A lysine on a helix of cytochrome c' from Rhodopseudomonas palustris stands out at this binding site: nonpolar, hydroxyl-bearing and acidic side chains of a 63-residue minibinder all gather around it.

Target sequence: QTDVIAQRKAILKQMGEATKPIAAMLKGEAKFDQAVVQKSLAAIADDSKKLPALFPADSKTGGDTAALPKIWEDKAKFDDLFAKLAAAATAAQGTIKDEASLKANIGGVLGNCKSCHDDFRAKKS

Starting binder: QFKSKKDAQNIVKAAIAIGDDEARKTLRELKAELREAKKDKNASKEDIEALEEAIRDLEDFLN

Modelled complex:
Amino acid sequence: QTDVIAQRKAILKQMGEATKPIAAMLKGEAKFDQAVVQKSLAAIADDSKKLPALFPADSKTGGDTAALPKIWEDKAKFDDLFAKLAAAATAAQGTIKDEASLKANIGGVLGNCKSCHDDFRAKKS
Amino acid sequence: QFKSKKDAQNIVKAAIAIGDDEARKTLRELKAELREAKKDKNASKEDIEALEEAIRDLEDFLN
């Protein structure tokens, strides 16, 4: 239980770290680098495939988690969002080849992250 | 630096994917950009609205 919560926190942190170079390129703080984008997208896809198994029913509590109980009430939808994220990240490896295609296509990948937060992340109250 | 609504939306989505600290940093950057755009008599209304929407989205995420 506590071990699996630590594992999902680490994977979610790794996904955030993988996104930072992409954010820097979008902001103009780094020049476009296809190899870096490919590595980030591969990491996002791989991590997305791992996450559904890290939310078993006996991990609703324990540790420091912002996960809503709704995850386990609607686990099929939760898992589908990560499957869509993995598929979008994998497809983007084929479509993102320069700065223009990054800007045109990365929103379809990152929108899946926002959707998960909107539906399954606790709001501050 | 943010030249279109799509550019602002991409930056917001990336910050949300990264986490709260990046979202707070990005929010400060967008507010500074909005202040500069409001001083520029040639800044487009669409660019200002895109910055305002991006700021609202990040504030909602952080609350």
């Amino acid at each position: 239980q506590t071990d699996v919560i630590a594992q999902r926190k680490a994977i979610l942190k790794q996904m955030g770290e993988a996104t930072k170079p992409i954010a820097a390129m979008l902001k103009g703080e780094a020049k476009f680098d296809q190899a870096v984008v490919q590595k980030s997208l591969a990491a996002i896809a791989d991590d997305s495939k791992k996450l559904p198994a890290l939310f078993p029913a006996d991990s609703k509590t324990g540790g420091d988690t912002a996960a809503l109980p709704k995850i386990w009430e609607d686990k099929a939808k939760f898992d589908d969002l990560f499957a869509k994220l993995a598929a979008a990240a994998t497809a983007a490896q084929g479509t993102i080849k320069d700065e223009a295609s990054l800007k045109a296509n990365i929103g379809g990948v990152l929108g899946n992250c926002k959707s998960c937060h909107d539906d399954f992340r606790a709001k501050k109250s | 630096q943010f030249k279109s609504k799509k550019d602002a939306q991409n930056i917001v989505k990336a910050a949300i994917a990264i986490g709260d600290d990046e979202a707070r940093k990005t929010l400060r950057e967008l507010k500074a950009e909005l202040r500069e755009a409001k001083k520029d008599k040639n800044a487009s209304k669409e660019d200002i609205e895109a910055l305002e929407e991006a700021i609202r989205d990040l504030e909602d995420f952080l609350n």

That lysine is target Lys27. The binder's first helix lies across the target's helices, its second reaches Lys27, and its third meets the target's C-terminal end. Every structure here, and every gain, loss or tie, is computed rather than measured. Each mutant is built on and compared with the baseline, the best design so far.

## Mutant 1: D20E

Binder Asp20, in helix 2, forms a salt bridge with target Arg121. What does a longer acid do?

Result: The edit is predicted to be neutral and is not kept. Glu20 makes the same salt bridge, suggesting that either length reaches the arginine.

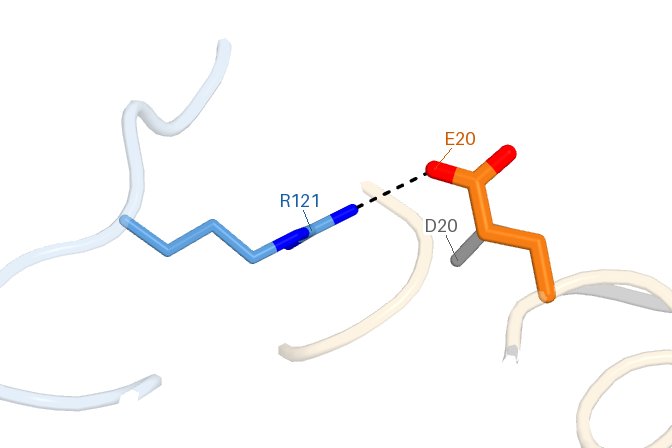
D20E beside target Arg121, with the old side chain gray, the new one orange and target residues blue. Only one of the repeated predictions is pictured each time, with dashes for its possible hydrogen bonds; the discussion ignores those that don't recur across predictions.

## Mutant 2: D7E

Binder Asp7, in helix 1, only grazes target Lys103. Does an extra methylene matter here?

Result: The modelled interface improves, and D7E enters the baseline. Glu7 forms a salt bridge with target Lys103, probably because the longer side chain brings its carboxylate within reach.

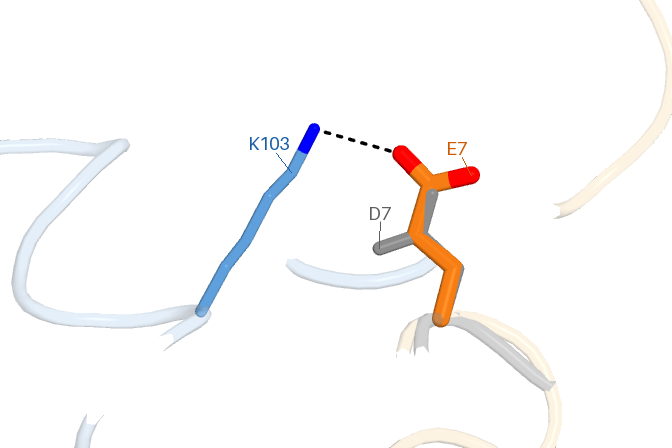
D7E beside target Lys103.

## Mutant 3: K6W, I16Q, D60E, N63W

In helix 1, binder Lys6 hydrogen-bonds to the backbone of target Ala104, and Ile16 rests against target Lys114 and His117. Binder Asp60 brushes target Lys123, and Asn63 shares a backbone hydrogen bond with target Lys124. What happens when all four change?

Result: The mutant ranks far worse and is dropped. Binder Gln16 stays in contact, but Trp6, Glu60 and Trp63 find no steady partner, and Phe61 loses its packing against target His117 and Arg121. Lost nonpolar contact may contribute, though no single edit can be blamed.

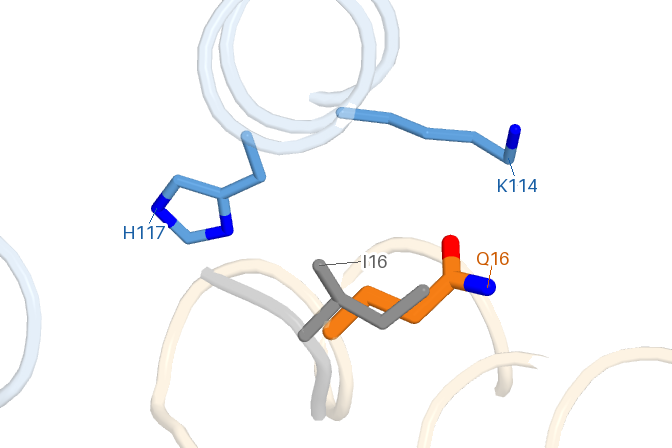
I16Q beside target Lys114 and His117.

## Mutant 4: I18Q

Binder Ile18, in helix 1, lies against target Thr19 and Lys20. How does a polar amide fare there?

Result: This mutant is predicted to bind far worse, so Ile18 stays. Gln18 touches the same residues, while binder Glu7 loses its salt bridge. The site probably prefers a hydrocarbon, since burying an amide without hydrogen-bond partners is costly.

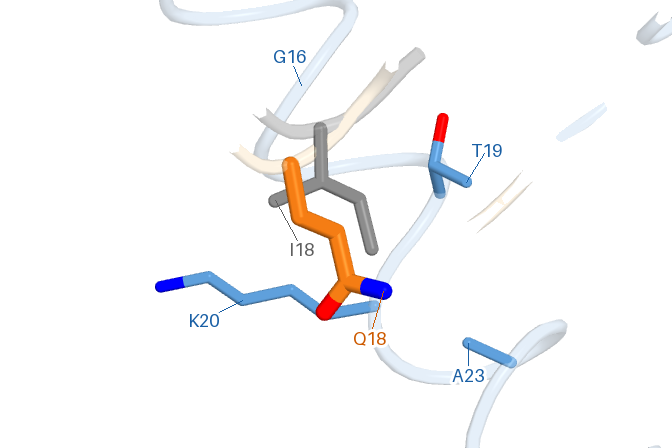
I18Q among target Gly16, Thr19, Lys20 and Ala23.

## Mutant 5: K6I, I11W, I16Y, N63D

Binder Ile11 contacts target Leu26 and Lys27, and Ile16 contacts target Lys114 and His117. Binder Lys6 and Asn63 bond to the target backbone. What follows when those two change and both isoleucines become aromatic?

Result: The ranking is about the same, and the baseline stands. Binder Trp11 and Tyr16 retain target Lys27 and Lys114, respectively, but both backbone bonds go. Gains elsewhere, including a salt bridge from binder Lys25 to target Glu29, may compensate.

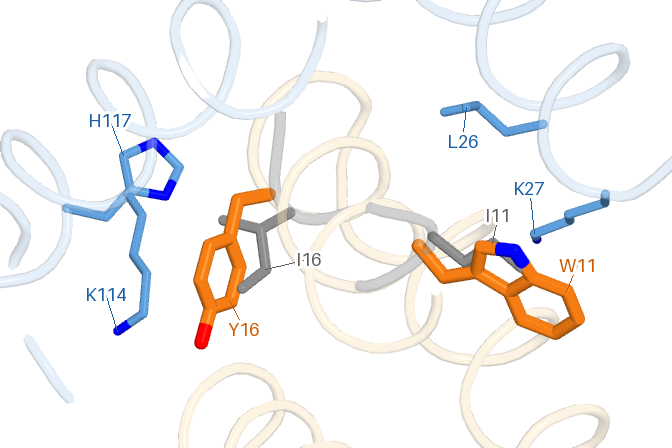
I11W and I16Y with target Leu26, Lys27, Lys114 and His117.

## Mutant 6: K3R, K5R, K13D, R24K

Binder Lys13, in helix 1, stretches over target Gly107, Leu110 and Gly111; the other edited residues have no lasting contact. What does a charge reversal with three conservative swaps do?

Result: The set is predicted to be neutral and is left behind. The shorter Asp13 reaches only target Leu110, a loss perhaps offset by binder Arg3 hydrogen-bonding to the backbone of target Lys27.

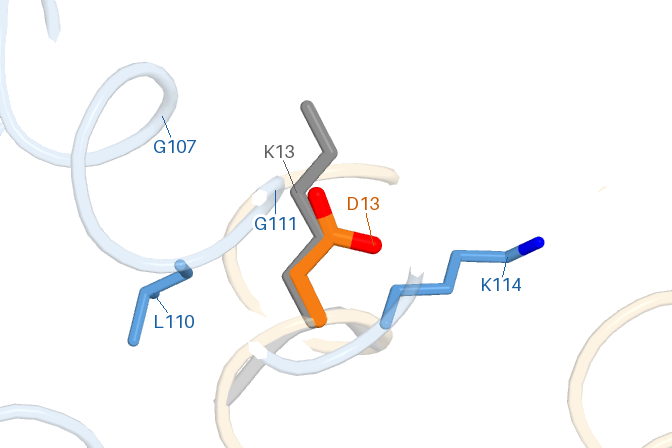
K13D with target Gly107, Leu110, Gly111 and Lys114.

## Mutant 7: K6Y, K13H, E22D, N63Q

Binder Glu22, in helix 2, forms a salt bridge with target Lys27. Binder Lys6, Lys13 and Asn63 meet target Ala104, the Leu110 patch and Lys124, respectively. How does this combination fare?

Result: The modelled interface deteriorates sharply, and the edits are discarded. Binder His13 and Gln63 stay engaged, but Tyr6 loses contact and Asp22 scarcely reaches target Lys27. Binder Arg24 also nears target Lys124, so repulsion may add to those losses.

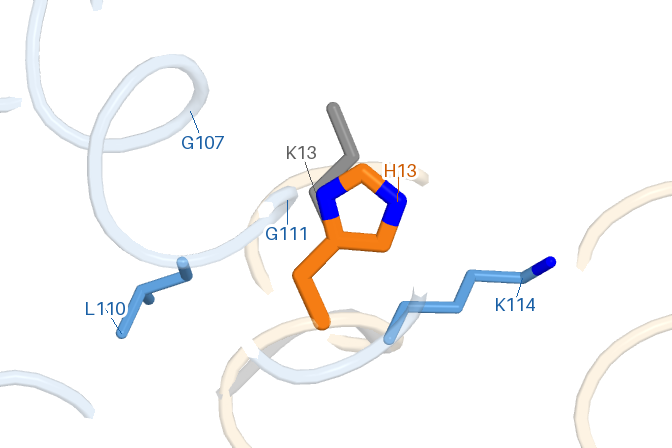
K13H with target Gly107, Leu110, Gly111 and Lys114.

## Mutant 8: N63Y

The binder's terminal Asn63 pairs backbone to backbone with target Lys124. Does a ring change anything?

Result: The mutant ranks level with the baseline and is not adopted. Tyr63 only skims target Lys123 and Lys124. A new backbone hydrogen bond from binder Asp60 to target Lys123 may replace the lost one.

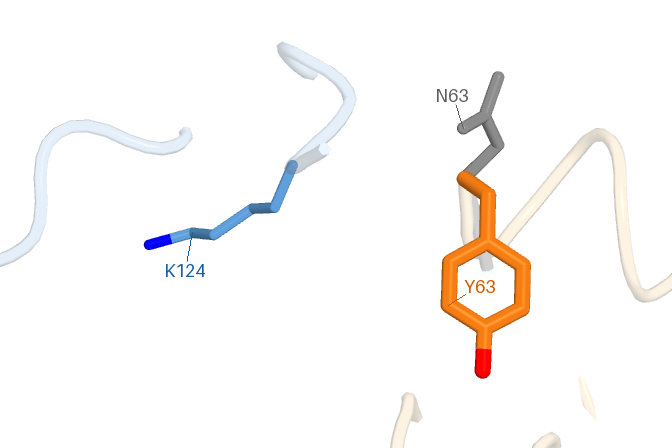
N63Y beside target Lys124.

## Mutant 9: F61Y

Binder Phe61, in helix 3, leans on target His117 and Arg121, and its backbone bonds to that arginine. What does adding a hydroxyl do?

Result: The predicted effect is neutral, so Phe61 remains. Tyr61 hydrogen-bonds to target Arg121 and, through its backbone, to target Lys123, apparently an even trade for the packing.

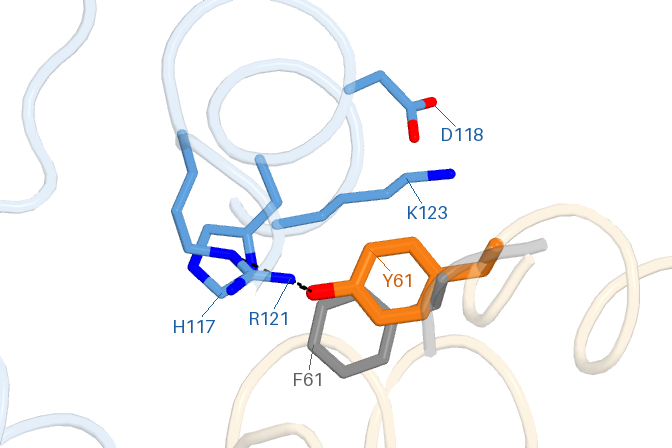
F61Y with target His117, Asp118, Arg121 and Lys123.

## Mutant 10: E29Q

Binder Glu29, in helix 2, forms a salt bridge with target Lys27 but sits near the target's own Glu29. What comes of removing its charge?

Result: The edit is predicted to be deleterious and is rejected. Gln29 hydrogen-bonds to both target residues. The lost attraction seems to outweigh the relief from repulsion.

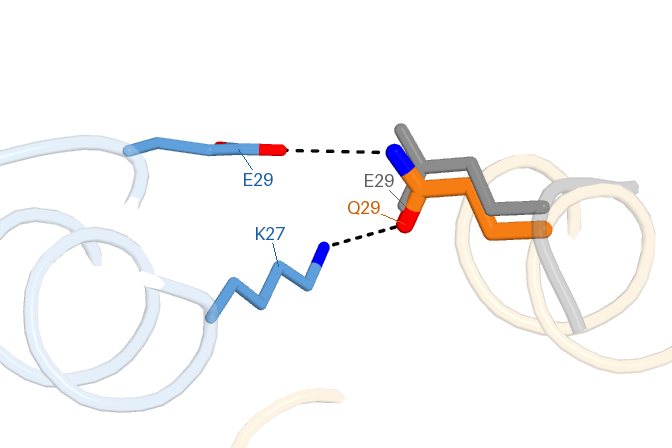
E29Q beside target Lys27 and Glu29.

## Mutant 11: E29W

What if binder Glu29, paired with target Lys27, becomes a large aromatic instead?

Result: The mutant underperforms in silico, and the acid stays. Trp29 lies against the lysine, but the salt bridge and binder Thr26's hydrogen bond disappear. Both replacements point to the value of negative charge here.

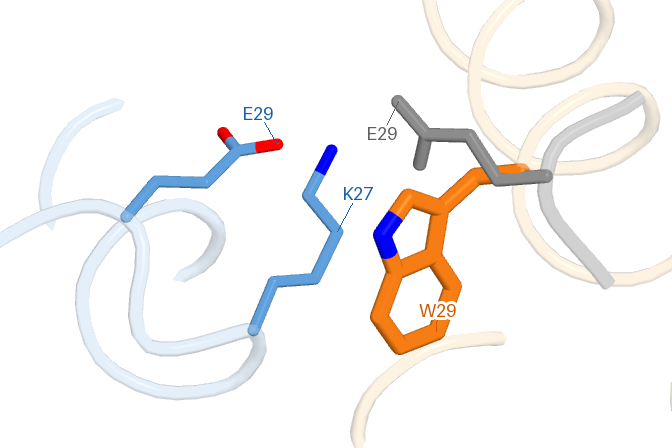
E29W beside target Lys27 and Glu29.

## Mutant 12: K6E, I11M, K13E, N63S

Binder Lys6 meets target Ala104, Ile11 target Leu26 and Lys27, Lys13 the target's Leu110 patch, and Asn63 target Lys124. How does a set with two charge reversals fare?

Result: It ranks worse and is set aside. Binder Met11, Glu13 and Ser63 preserve the old contacts, but Glu6 makes only glancing ones. Binder Thr26 loses its bond to target Lys27, and Arg24 approaches the like-charged target Lys124. Any of these changes could contribute.

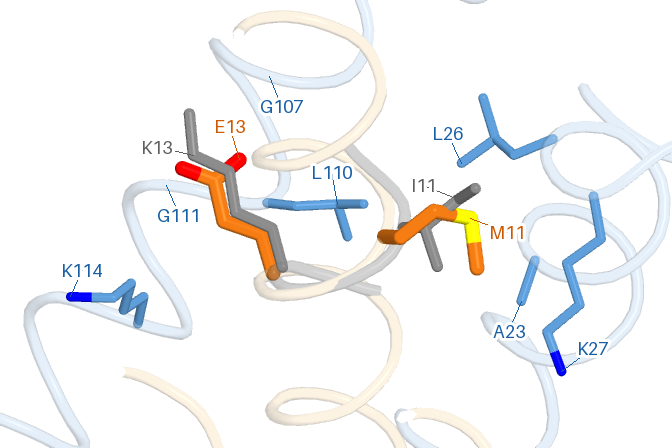
K13E and I11M with target residues including Leu26, Lys27, Leu110 and Lys114.

## Mutant 13: Q1S

Binder Gln1, in the N-terminal loop, has no stable contact with the target. Does a smaller residue matter?

Result: The edit is predicted to be beneficial and joins the baseline. Ser1 has no steady partner either, so the contacts do not explain the gain.

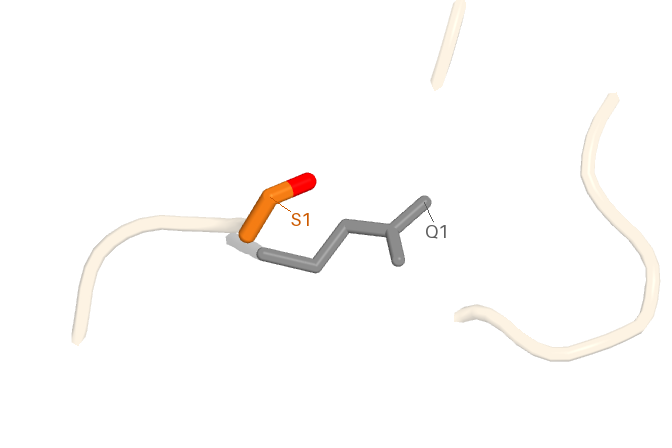
Q1S, with no target residue close enough to draw.

## Mutant 14: F2W, K3F, K6R, N63Q

Binder Phe2 and Lys3 lack steady target contacts, Lys6 bonds to target Ala104, and Asn63 now just brushes target Lys123. What does editing near both ends do?

Result: The mutant outperforms the baseline in silico, and all four edits carry forward. Binder Phe3 settles against target Lys27, while Trp2 stays unengaged and Arg6 and Gln63 touch only lightly. A ring against the lysine's hydrocarbon stem may help, but its contribution is not isolated.

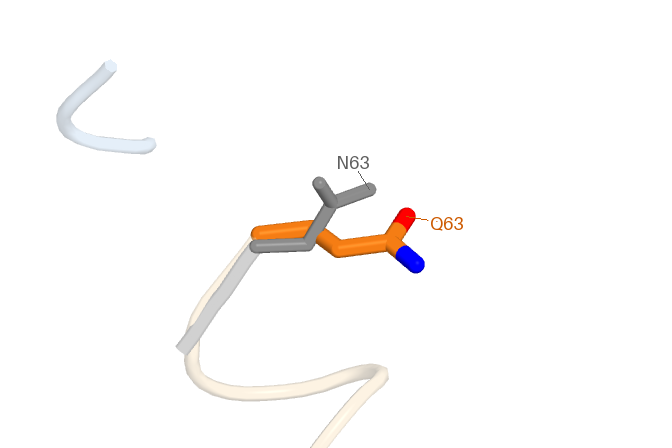
N63Q, with no target residue near enough to show.

## Mutant 15: K39R

Binder Lys39, in helix 2, has no persistent target partner. What does another basic residue do?

Result: The ranking is essentially unchanged, and Lys39 stays. Arg39 also remains off the interface, which probably explains the tie.

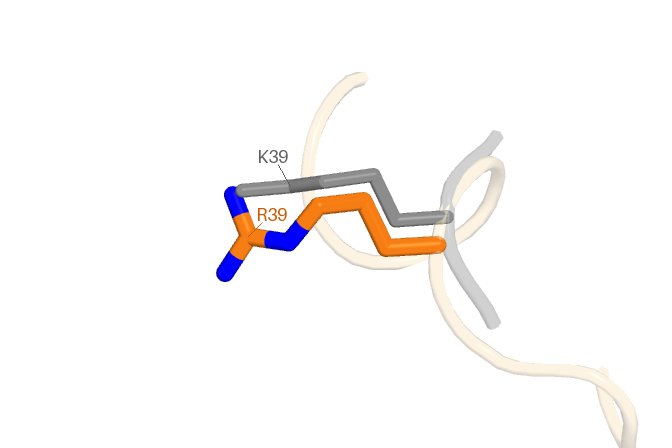
K39R, with no target residue within drawing range.

## Mutant 16: F3K, K13L, D20E, K41P

Binder Phe3 touches target Lys27, Lys13 now touches only target Leu110, and Asp20 pairs with target Arg121 and Lys124. Binder Lys41 lies in a loop off the interface. How do these edits add up?

Result: Together they are predicted to be neutral, and none is kept. Leu13 spreads over target Gly107, Leu110, Gly111 and Lys114. That may balance the lost ring contact and binder Glu20 pairing with target Arg121 alone.

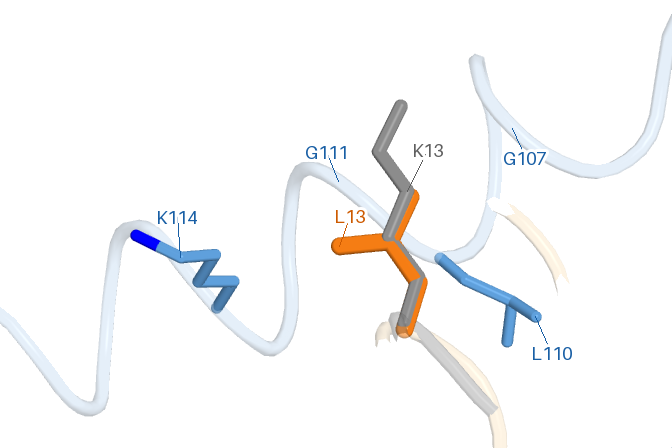
K13L with target Gly107, Leu110, Gly111 and Lys114.

## Mutant 17: E22H

Binder Glu22 makes a salt bridge with target Lys27. What happens with histidine in its place?

Result: The mutant is predicted to bind about equally well, and the baseline holds. His22 hydrogen-bonds to the lysine, which may suffice while binder Glu29 supplies a negative charge.

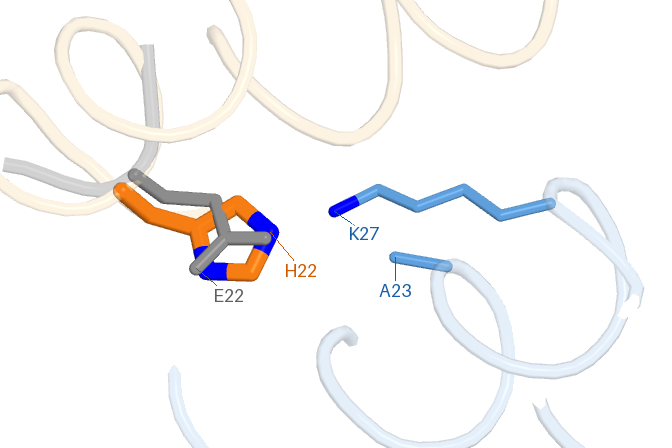
E22H beside target Ala23 and Lys27.

## Mutant 18: F3Q, A14M, I18L, D20Y

In helix 1, binder Ala14 faces target Ala23, and Ile18 covers target Gly16, Thr19 and Lys20. Binder Phe3 meets target Lys27, and Asp20 target Arg121 and Lys124. What does reshaping these contacts do?

Result: The mutant ranks far worse and is dropped. It cannot be placed reliably on the target, so its contacts are unknown. Crowding by binder Met14 and removal of Asp20's charge are plausible but unseparated causes.

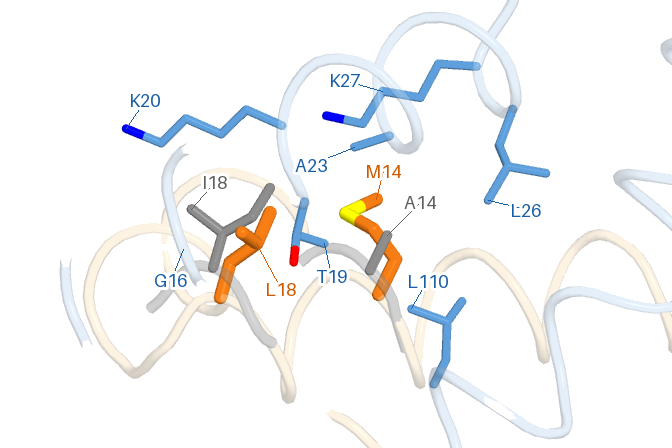
I18L and A14M with target residues including Gly16, Thr19, Lys20 and Ala23.

## Mutant 19: T26D

Binder Thr26, in helix 2, now makes only slight contact with target Lys27. What does another acid there do?

Result: The edit is predicted to be neutral and is not retained. Asp26 gains a salt bridge to the lysine as binder Glu29 loses its own, suggesting that one acid simply replaces the other.

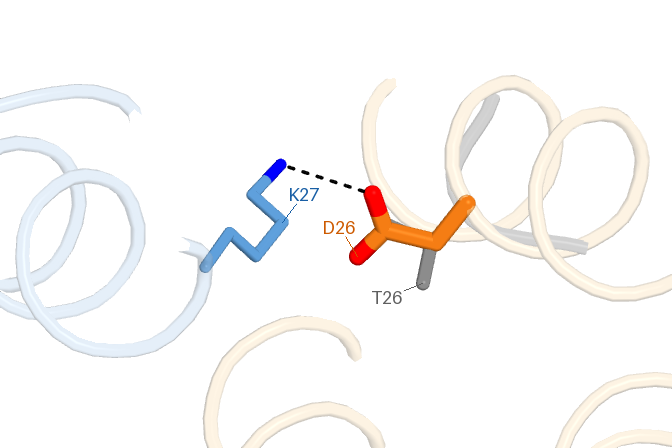
T26D beside target Lys27.

## What the target wants

The best design is mutant 14, which carries Q1S, F2W, K3F, K6R, D7E and N63Q. It ranks far better than the start, and its interface is predicted with confidence.

Final binder: SWFSKREAQNIVKAAIAIGDDEARKTLRELKAELREAKKDKNASKEDIEALEEAIRDLEDFLQ

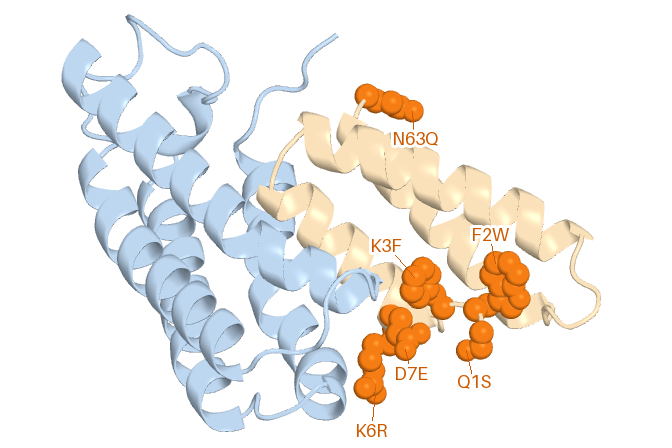
The final complex, with the target pale blue, the binder pale orange and side chains that differ from the start as orange spheres.

The predictions favor a largely nonpolar face on binder helix 1: Ile11, Ile16 and Ile18, with small Ala14 and Ala17 against target Ala23 and Cys113. Binder Asn10 bonds to the backbone of target Lys103, and position 7 does better with glutamate, long enough to reach that lysine's charge.

Around target Lys27, the predictions favor an acid at binder position 29, while position 22 also accepts histidine and a ring at position 3 may help. Near target Arg121, either acid serves at binder position 20, and phenylalanine or tyrosine at 61. Binder positions 13 and 63 appear more permissive.

The predictions argue against a polar amide at binder position 18 and against removing the charge at 29. Enlarging binder Ala14 or putting glutamine at 16 also calls for caution, although that evidence comes only from combined edits.